# A nanobody against the mixed polar and hydrophobic surface of ParE

This site on the plasmid stabilization system protein ParE, from Rhizobiaceae, asks a binder to cover exposed hydrophobic side chains while also satisfying the charges and loop backbone around them. Burying the first can be favorable, but burying a polar group without a partner carries a cost. All structures and binding effects here are inferred by computation, and none has been observed experimentally.

Target sequence: MEVVYLPQAVADLRWMRRYYVSIFPQGAKRAREQVVATERLLSGNPHVGEMLGIADVREFPIRRTPFTFIYRIRSERVEILRVWDQRGDPGRFSV

Starting nanobody: QVQLVESGGGLVQAGGSLRLSCAASGSLSLISRLGWYRQAPGKERELVAAIKRSSTRTYYADSVKGRFTISRDNAKNTVYLQMNSLKPEDTAVYYCAAIDVLLQKIYWGQGTQVTVSS

This is the structural model for those sequences.
Amino acid sequence: MEVVYLPQAVADLRWMRRYYVSIFPQGAKRAREQVVATERLLSGNPHVGEMLGIADVREFPIRRTPFTFIYRIRSERVEILRVWDQRGDPGRFSV
Amino acid sequence: QVQLVESGGGLVQAGGSLRLSCAASGSLSLISRLGWYRQAPGKERELVAAIKRSSTRTYYADSVKGRFTISRDNAKNTVYLQMNSLKPEDTAVYYCAAIDVLLQKIYWGQGTQVTVSS
């Protein structure tokens, strides 16, 4: 099943990459590898994520990172809605 | 709109315990997590603990693991933070938070002061 990033998730990925470049540049390659591995897992096993309790939205952690895919399943694809930082940086998410 | 009301803060000696409560009300249908942040003077607000609305799964900051426990009462839409073995560095304003991960938006309570004396 194809994995597609919606526009908000693309922006989240850019923030995640900037975080690794600025804080943990040595870990950036491994984080990228974990993202790819998680994409492949969801592509083959789209129902593995825990239901979020909101509509048909699920979440699945990106191993060895503080990040989690927030996604939903459509008939022909897995749609990544957000890439959530479990540490919840308020500077990024404040109202 | 979301309303959050904290209670249970106060002054306690190091090694002591406190239990914080947060009653959530309003439009909670899109809220995926409830949690606690804290902010010490001159520091940035940081996530302390969170609990998912749909499960019993929790998150803790490394600095509080093993000492703090988050829990909830779904019937009352209330989240609790049990804080044990308190240290002076736990001194902060503690904010209840309701988290919408889809919008990446955090709704804040007014905060409750926790002061841990040595």

Numbering runs sequentially along each chain and follows no antibody scheme. Every substitution is in the nanobody, and each step is compared with the baseline, the best design up to that point.

## CDR1 and CDR3 beside the target's strands

The first step combines I31A in CDR1 with I99T in CDR3. The isoleucines only graze the target, at I54 and W84 respectively. The pair is predicted to bind more weakly, and no reliable pose emerges. Both substitutions remove hydrophobic bulk that may support the loops, but their effects cannot be separated.

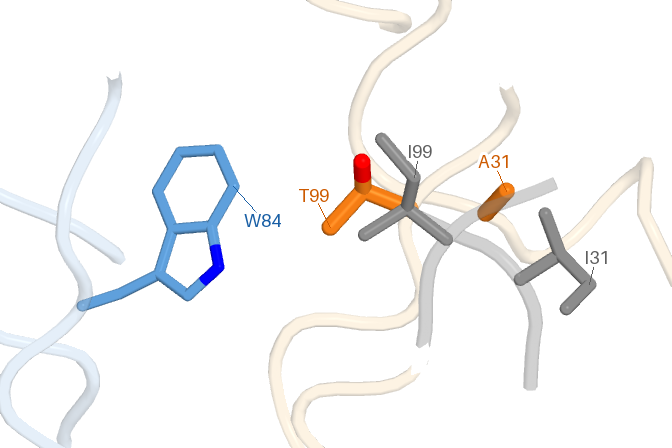
I31A and I99T are shown with target W84, with old side chains in gray, new ones in orange and target residues in blue. In every panel, a dashed line is a polar contact in that particular model; the text goes by what most predictions agree on, which may be fewer bonds.

L103W enlarges a CDR3 leucine that makes slight contact with target R82. Predicted affinity falls. The model cannot place this variant with confidence, so poor accommodation of the large indole is only a guess.

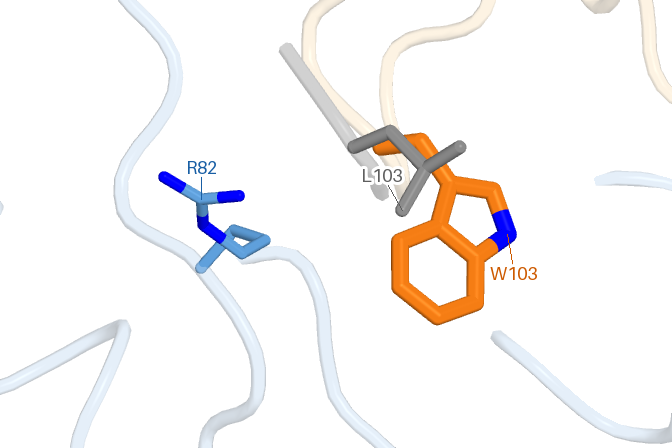
L103W is shown with target R82.

V101L lengthens a CDR3 valine that rests against target L52, I70 and W84. The result is inferior by the score, with an uncertain pose. Valine may already fill the available space, leaving little room for another carbon.

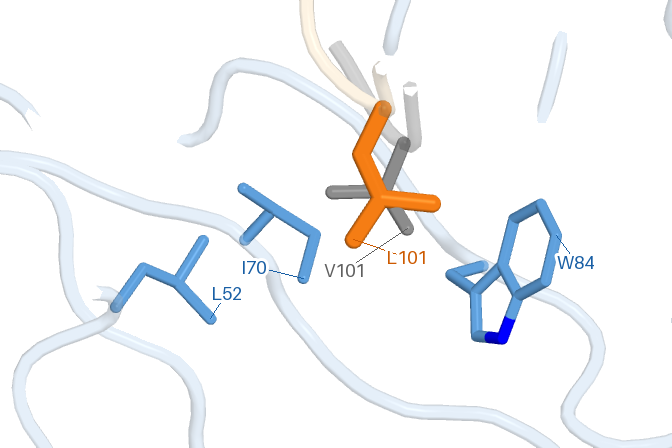
V101L is shown with target L52, I70 and W84.

In CDR1, L30Y replaces a leucine that brushes target I54. Predicted affinity is essentially unchanged. The tyrosine does pack against that isoleucine, but the added contact brings no evident benefit, and the starting design remains the baseline.

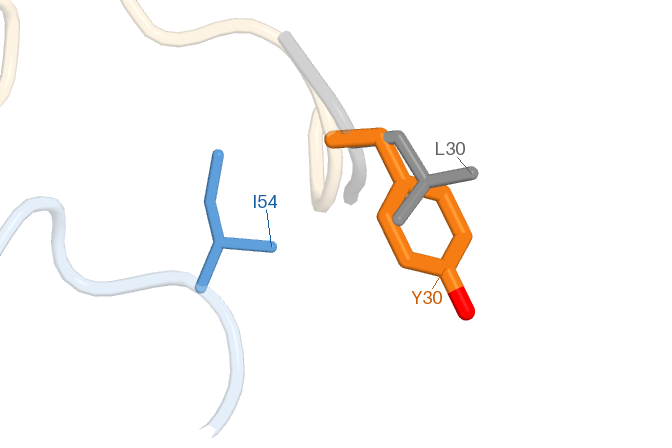
L30Y is shown with target I54.

R33K alters the CDR1 arginine that forms a salt bridge with target E59 and lies against target W84. The substitution is expected to hurt. No dependable pose is available to explain why, although positive charge alone appears insufficient.

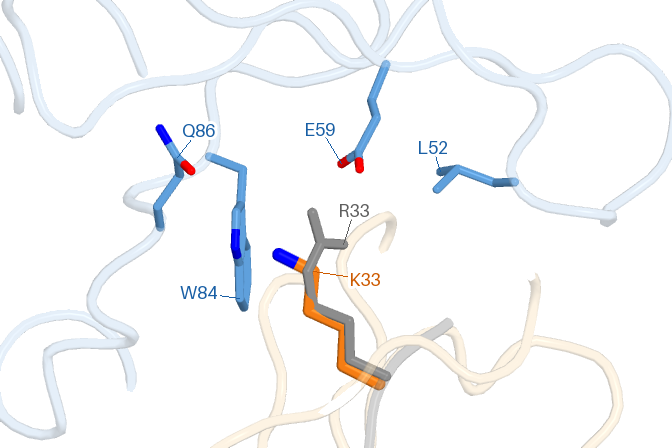
R33K is shown with target L52, E59, W84 and Q86.

## The target's 50–54 loop and neighboring strands

S54F replaces a CDR2 serine that hydrogen-bonds to the backbone of target M51 and L52. Predicted affinity rises, and this becomes the baseline. The phenylalanine gives up that bonding and lies across target L52, G53 and I54. Glycine has no side chain, so the loop plausibly offers a shallow surface that suits a flat ring.

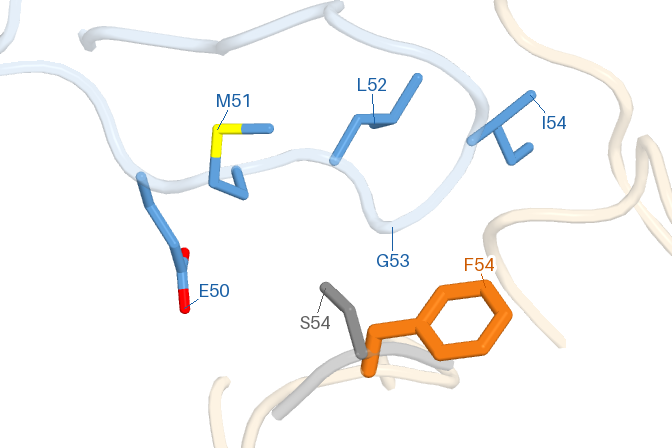
S54F is shown with target E50, M51, L52, G53 and I54.

V101A trims the valine, which in this baseline contacts target I70 and W84. Predicted affinity decreases sharply, and the pose becomes unreliable. With leucine also unfavorable, the position seems to need a close fit that alanine underfills.

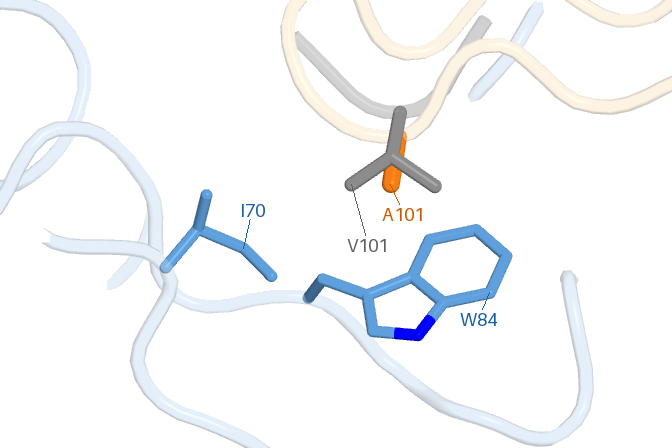
V101A is shown with target I70 and W84.

R33K returns, now alongside the nanobody's F54, with the arginine still engaging target E59 and W84. The variant is again predicted to bind more weakly. Lysine keeps the salt bridge but loses the tryptophan contact. New contacts elsewhere, from nanobody Q104 to the target V83 backbone and from nanobody I106 to target G88, do not compensate. Arginine's flat guanidinium probably serves both charge pairing and packing.

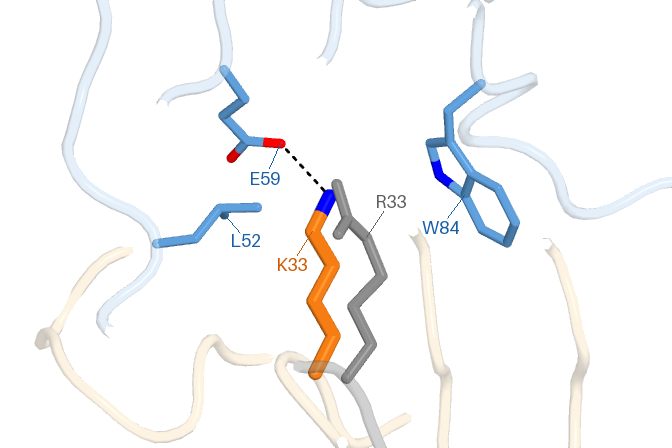
R33K is shown with target L52, E59 and W84.

## CDR3 and the target's C-terminal tail

Q104N shortens a glutamine that hydrogen-bonds to target D12 and R92 and packs against target R82, W84 and F93. It is superior by the score and joins the baseline. Asparagine drops the D12 bond but hydrogen-bonds to W84 and the R92 backbone, still touching R82 and F93. Its own backbone now bonds with target S94, including a main-chain pairing, and nanobody I99 gains contact with target F93. A closer fit between CDR3 and the tail is the likely benefit.

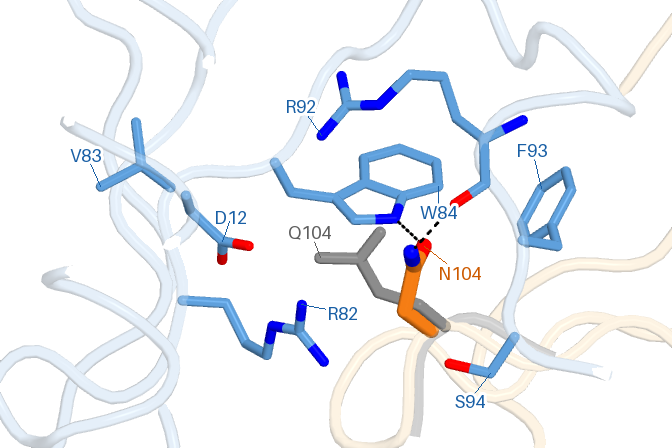
Q104N is shown with target D12, R82, W84, R92, F93 and S94.

L102P replaces a leucine that packs on target V57 and L81 and hydrogen-bonds through its backbone to target R82. The score hardly moves, so the baseline stands. Proline loses those contacts and settles against target L52 and I54, apparently an even trade.

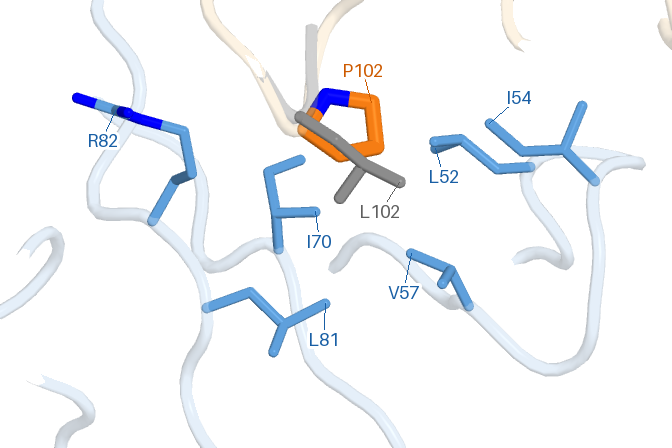
L102P is shown with target L52, I54, V57, L81 and R82.

## Side chains around the target's L52, W84 and F93

F54A removes the CDR2 ring, which here covers target L52 and G53. Predicted affinity falls. Alanine barely reaches target M51, L52 and G53, and although nanobody L47 gains contact with target R87, the tail loosens. Nanobody I99 leaves target F93, and nanobody N104 loses its bonds to the backbones of target R92 and S94. The ring may therefore help position the whole nanobody.

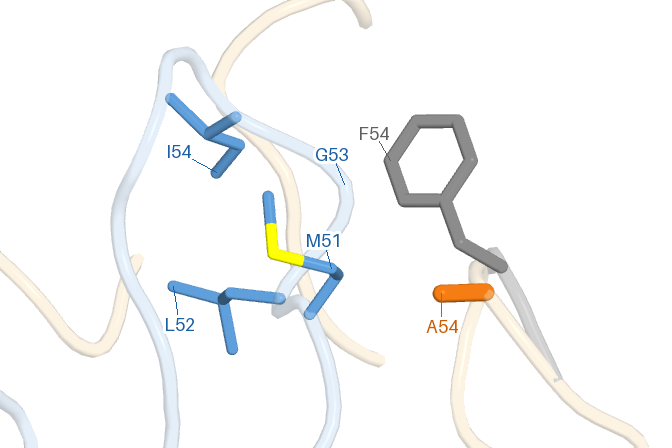
F54A is shown with target M51, L52, G53 and I54.

I99L swaps the isoleucine against target F93 for its isomer. The variant is predicted to bind much more weakly. Leucine touches both W84 and F93 on the target, so the contacts do not explain the loss. Isoleucine's branching near the backbone may matter for the shape of CDR3.

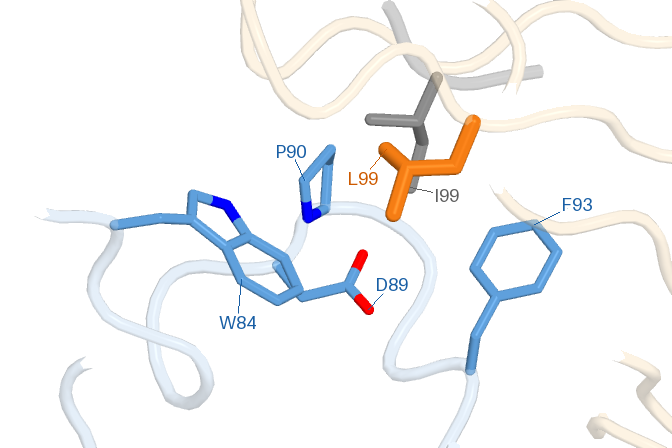
I99L is shown with target W84, D89, P90 and F93.

R33Y puts an aromatic ring in place of the arginine between target E59 and W84. It is expected to hurt badly and yields no trustworthy pose. Tyrosine is flat but cannot form the salt bridge, while lysine is charged but not flat, suggesting that both properties count.

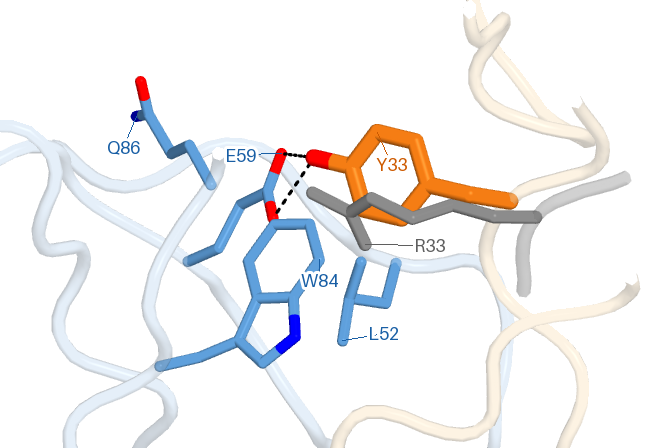
R33Y is shown with target L52, E59, W84 and Q86.

## The CDR3 tip

The next step pairs L102P with L103A. The first leucine contacts target V57, L81 and R82, while the second now hydrogen-bonds through its backbone to target S94. Predicted affinity increases, and both substitutions are carried forward.

Proline rests on target L52, which nanobody F54 no longer packs against, and alanine only skims target R82 and S94. The contacts offer no clear explanation. Since L102P alone was neutral, L103A appears to make the difference, though possibly only next to proline. A stiffer, less bulky tip may fit more easily.

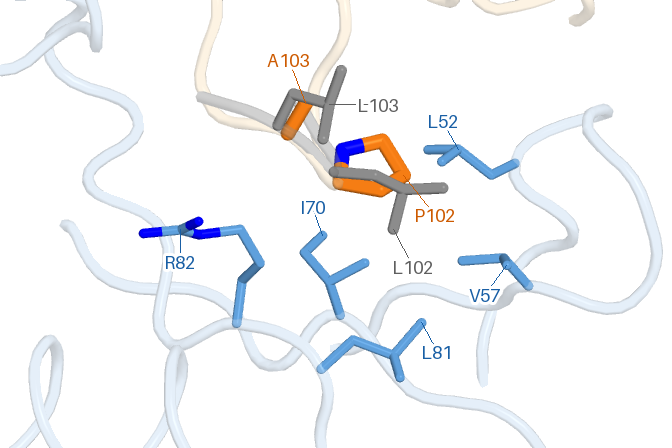
L102P and L103A are shown with target L52, V57, L81 and R82.

## CDR2 and the flanks of CDR3

I99G strips away the side chain that meets target F93. Predicted affinity falls steeply, with no convincing pose. Glycine removes hydrophobic bulk and frees the backbone, either of which could unsettle the base of CDR3.

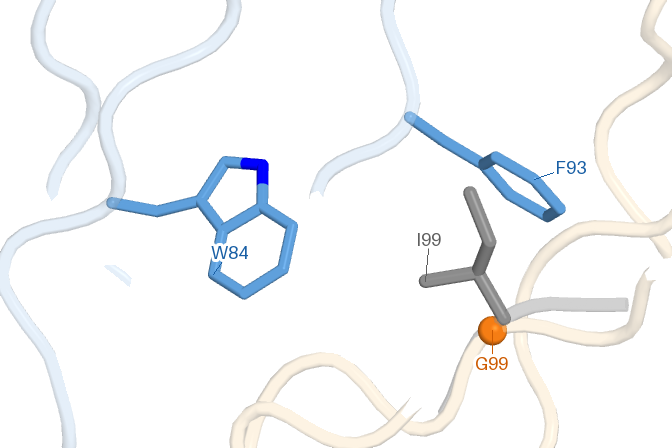
I99G is shown with target W84 and F93.

R57T and N104R come together. The CDR2 arginine is only marginally in contact with target E50, whereas the asparagine engages target R82, W84, R92, F93 and S94. The design is about level by the score and is not kept.

Threonine stays at the margin of target E50. The new arginine preserves the backbone bonds to the tail and forms a salt bridge with target D12, but sits near the like charges of target R82 and R92. Attraction and repulsion may cancel, though the paired substitutions leave this unresolved. Elsewhere, nanobody R33 trades target W84 for a hydrogen bond to target Q86, while nanobody I99 picks up target W84 and nanobody I106 pairs with the target S94 backbone.

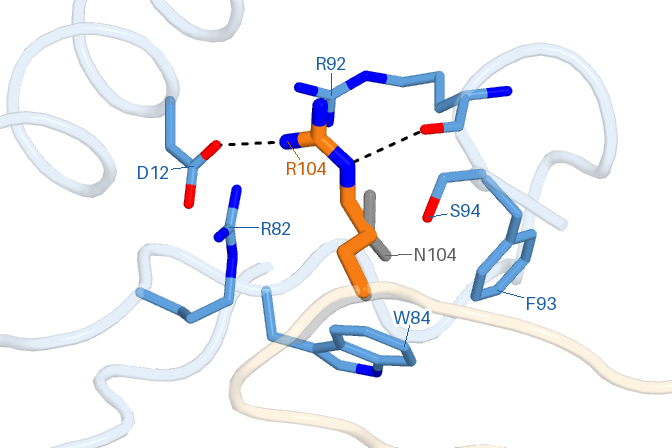
N104R is shown with target D12, R82, W84, R92, F93 and S94.

F54L exchanges the ring, now over target G53 and I54, for a branched aliphatic group. This is far inferior by the score. Leucine still packs on target L52 and G53, so hydrophobic contact alone seems inadequate. Taken with serine and alanine, it points to a preference for a broad, flat side chain.

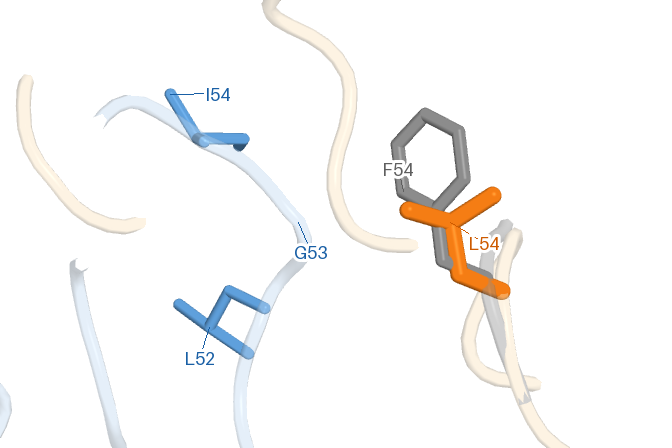
F54L is shown with target L52, G53 and I54.

I99P places proline where isoleucine packs on target F93. Predicted affinity decreases greatly, and the pose is again in doubt. Proline restricts the backbone and removes its amide hydrogen, which could distort the start of CDR3. As with leucine and glycine, isoleucine's particular shape seems hard to replace.

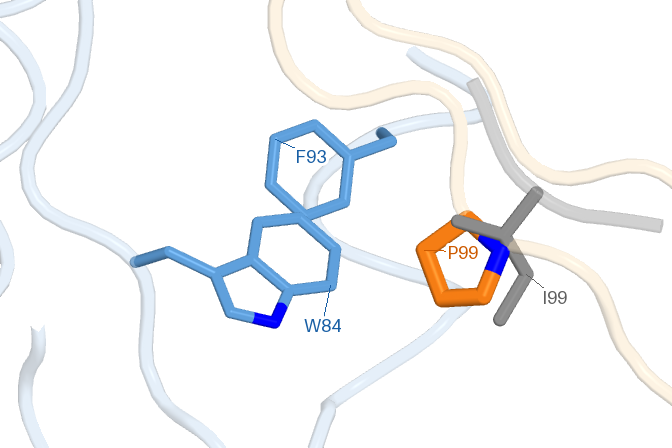
I99P is shown with target W84 and F93.

D100N neutralizes a CDR3 aspartate that has no persistent target contact. The substitution is expected to make little difference and is not adopted. Asparagine also stays clear of the target, suggesting that this charge contributes little.

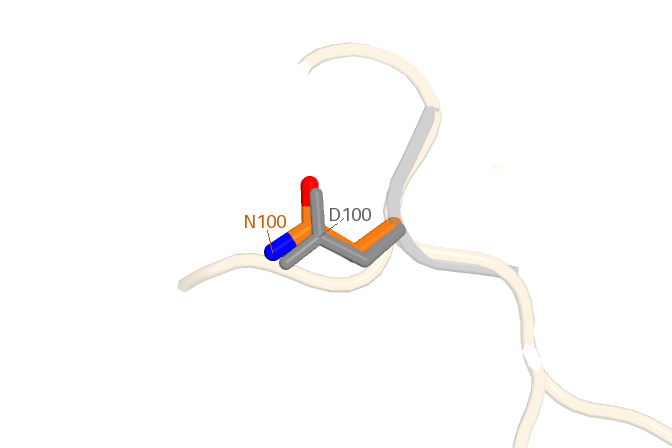
D100N is shown with no target residue close enough to be drawn.

## What this surface favors

The best design carries S54F, L102P, L103A and Q104N. It is predicted to bind far more tightly than the starting nanobody, although its modelled interface is only moderately confident.

Its sequence is: QVQLVESGGGLVQAGGSLRLSCAASGSLSLISRLGWYRQAPGKERELVAAIKRFSTRTYYADSVKGRFTISRDNAKNTVYLQMNSLKPEDTAVYYCAAIDVPANKIYWGQGTQVTVSS

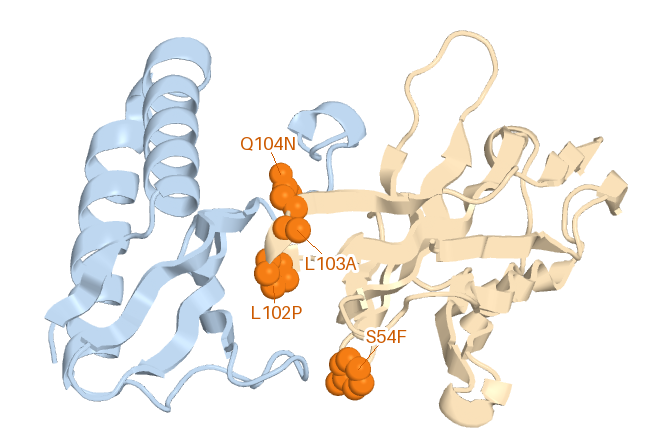
The whole final complex is shown with the target in pale blue, the nanobody in pale orange and the side chains that differ from the start as orange spheres.

The predictions favor closely fitted hydrophobic side chains on the nanobody: phenylalanine at 54 over target G53 and I54, valine at 101 against target I70 and W84, and isoleucine at 99 against target F93. They also favor arginine at 33, pairing with target E59 while packing on target W84. Along the target's tail, asparagine at 104 is preferred to glutamine, apparently for the backbone hydrogen bonds it allows, with proline and alanine just before it.

Other modelled contacts were never varied, so their preferences remain unknown. Nanobody K52 pairs with target E50 and E59, and nanobody S55 bonds to target E50. Nanobody S32 meets target L52 and I54, nanobody I106 meets target F93, and the framework's Y37 and W108 cover target P90.

The predictions argue against resizing nanobody V101, replacing its I99 or R33, putting tryptophan at 103, or exchanging the ring at 54 for an aliphatic group. Even conservative substitutions are expected to be costly at 33, 99 and 101, and an added contact is not enough to make a design better.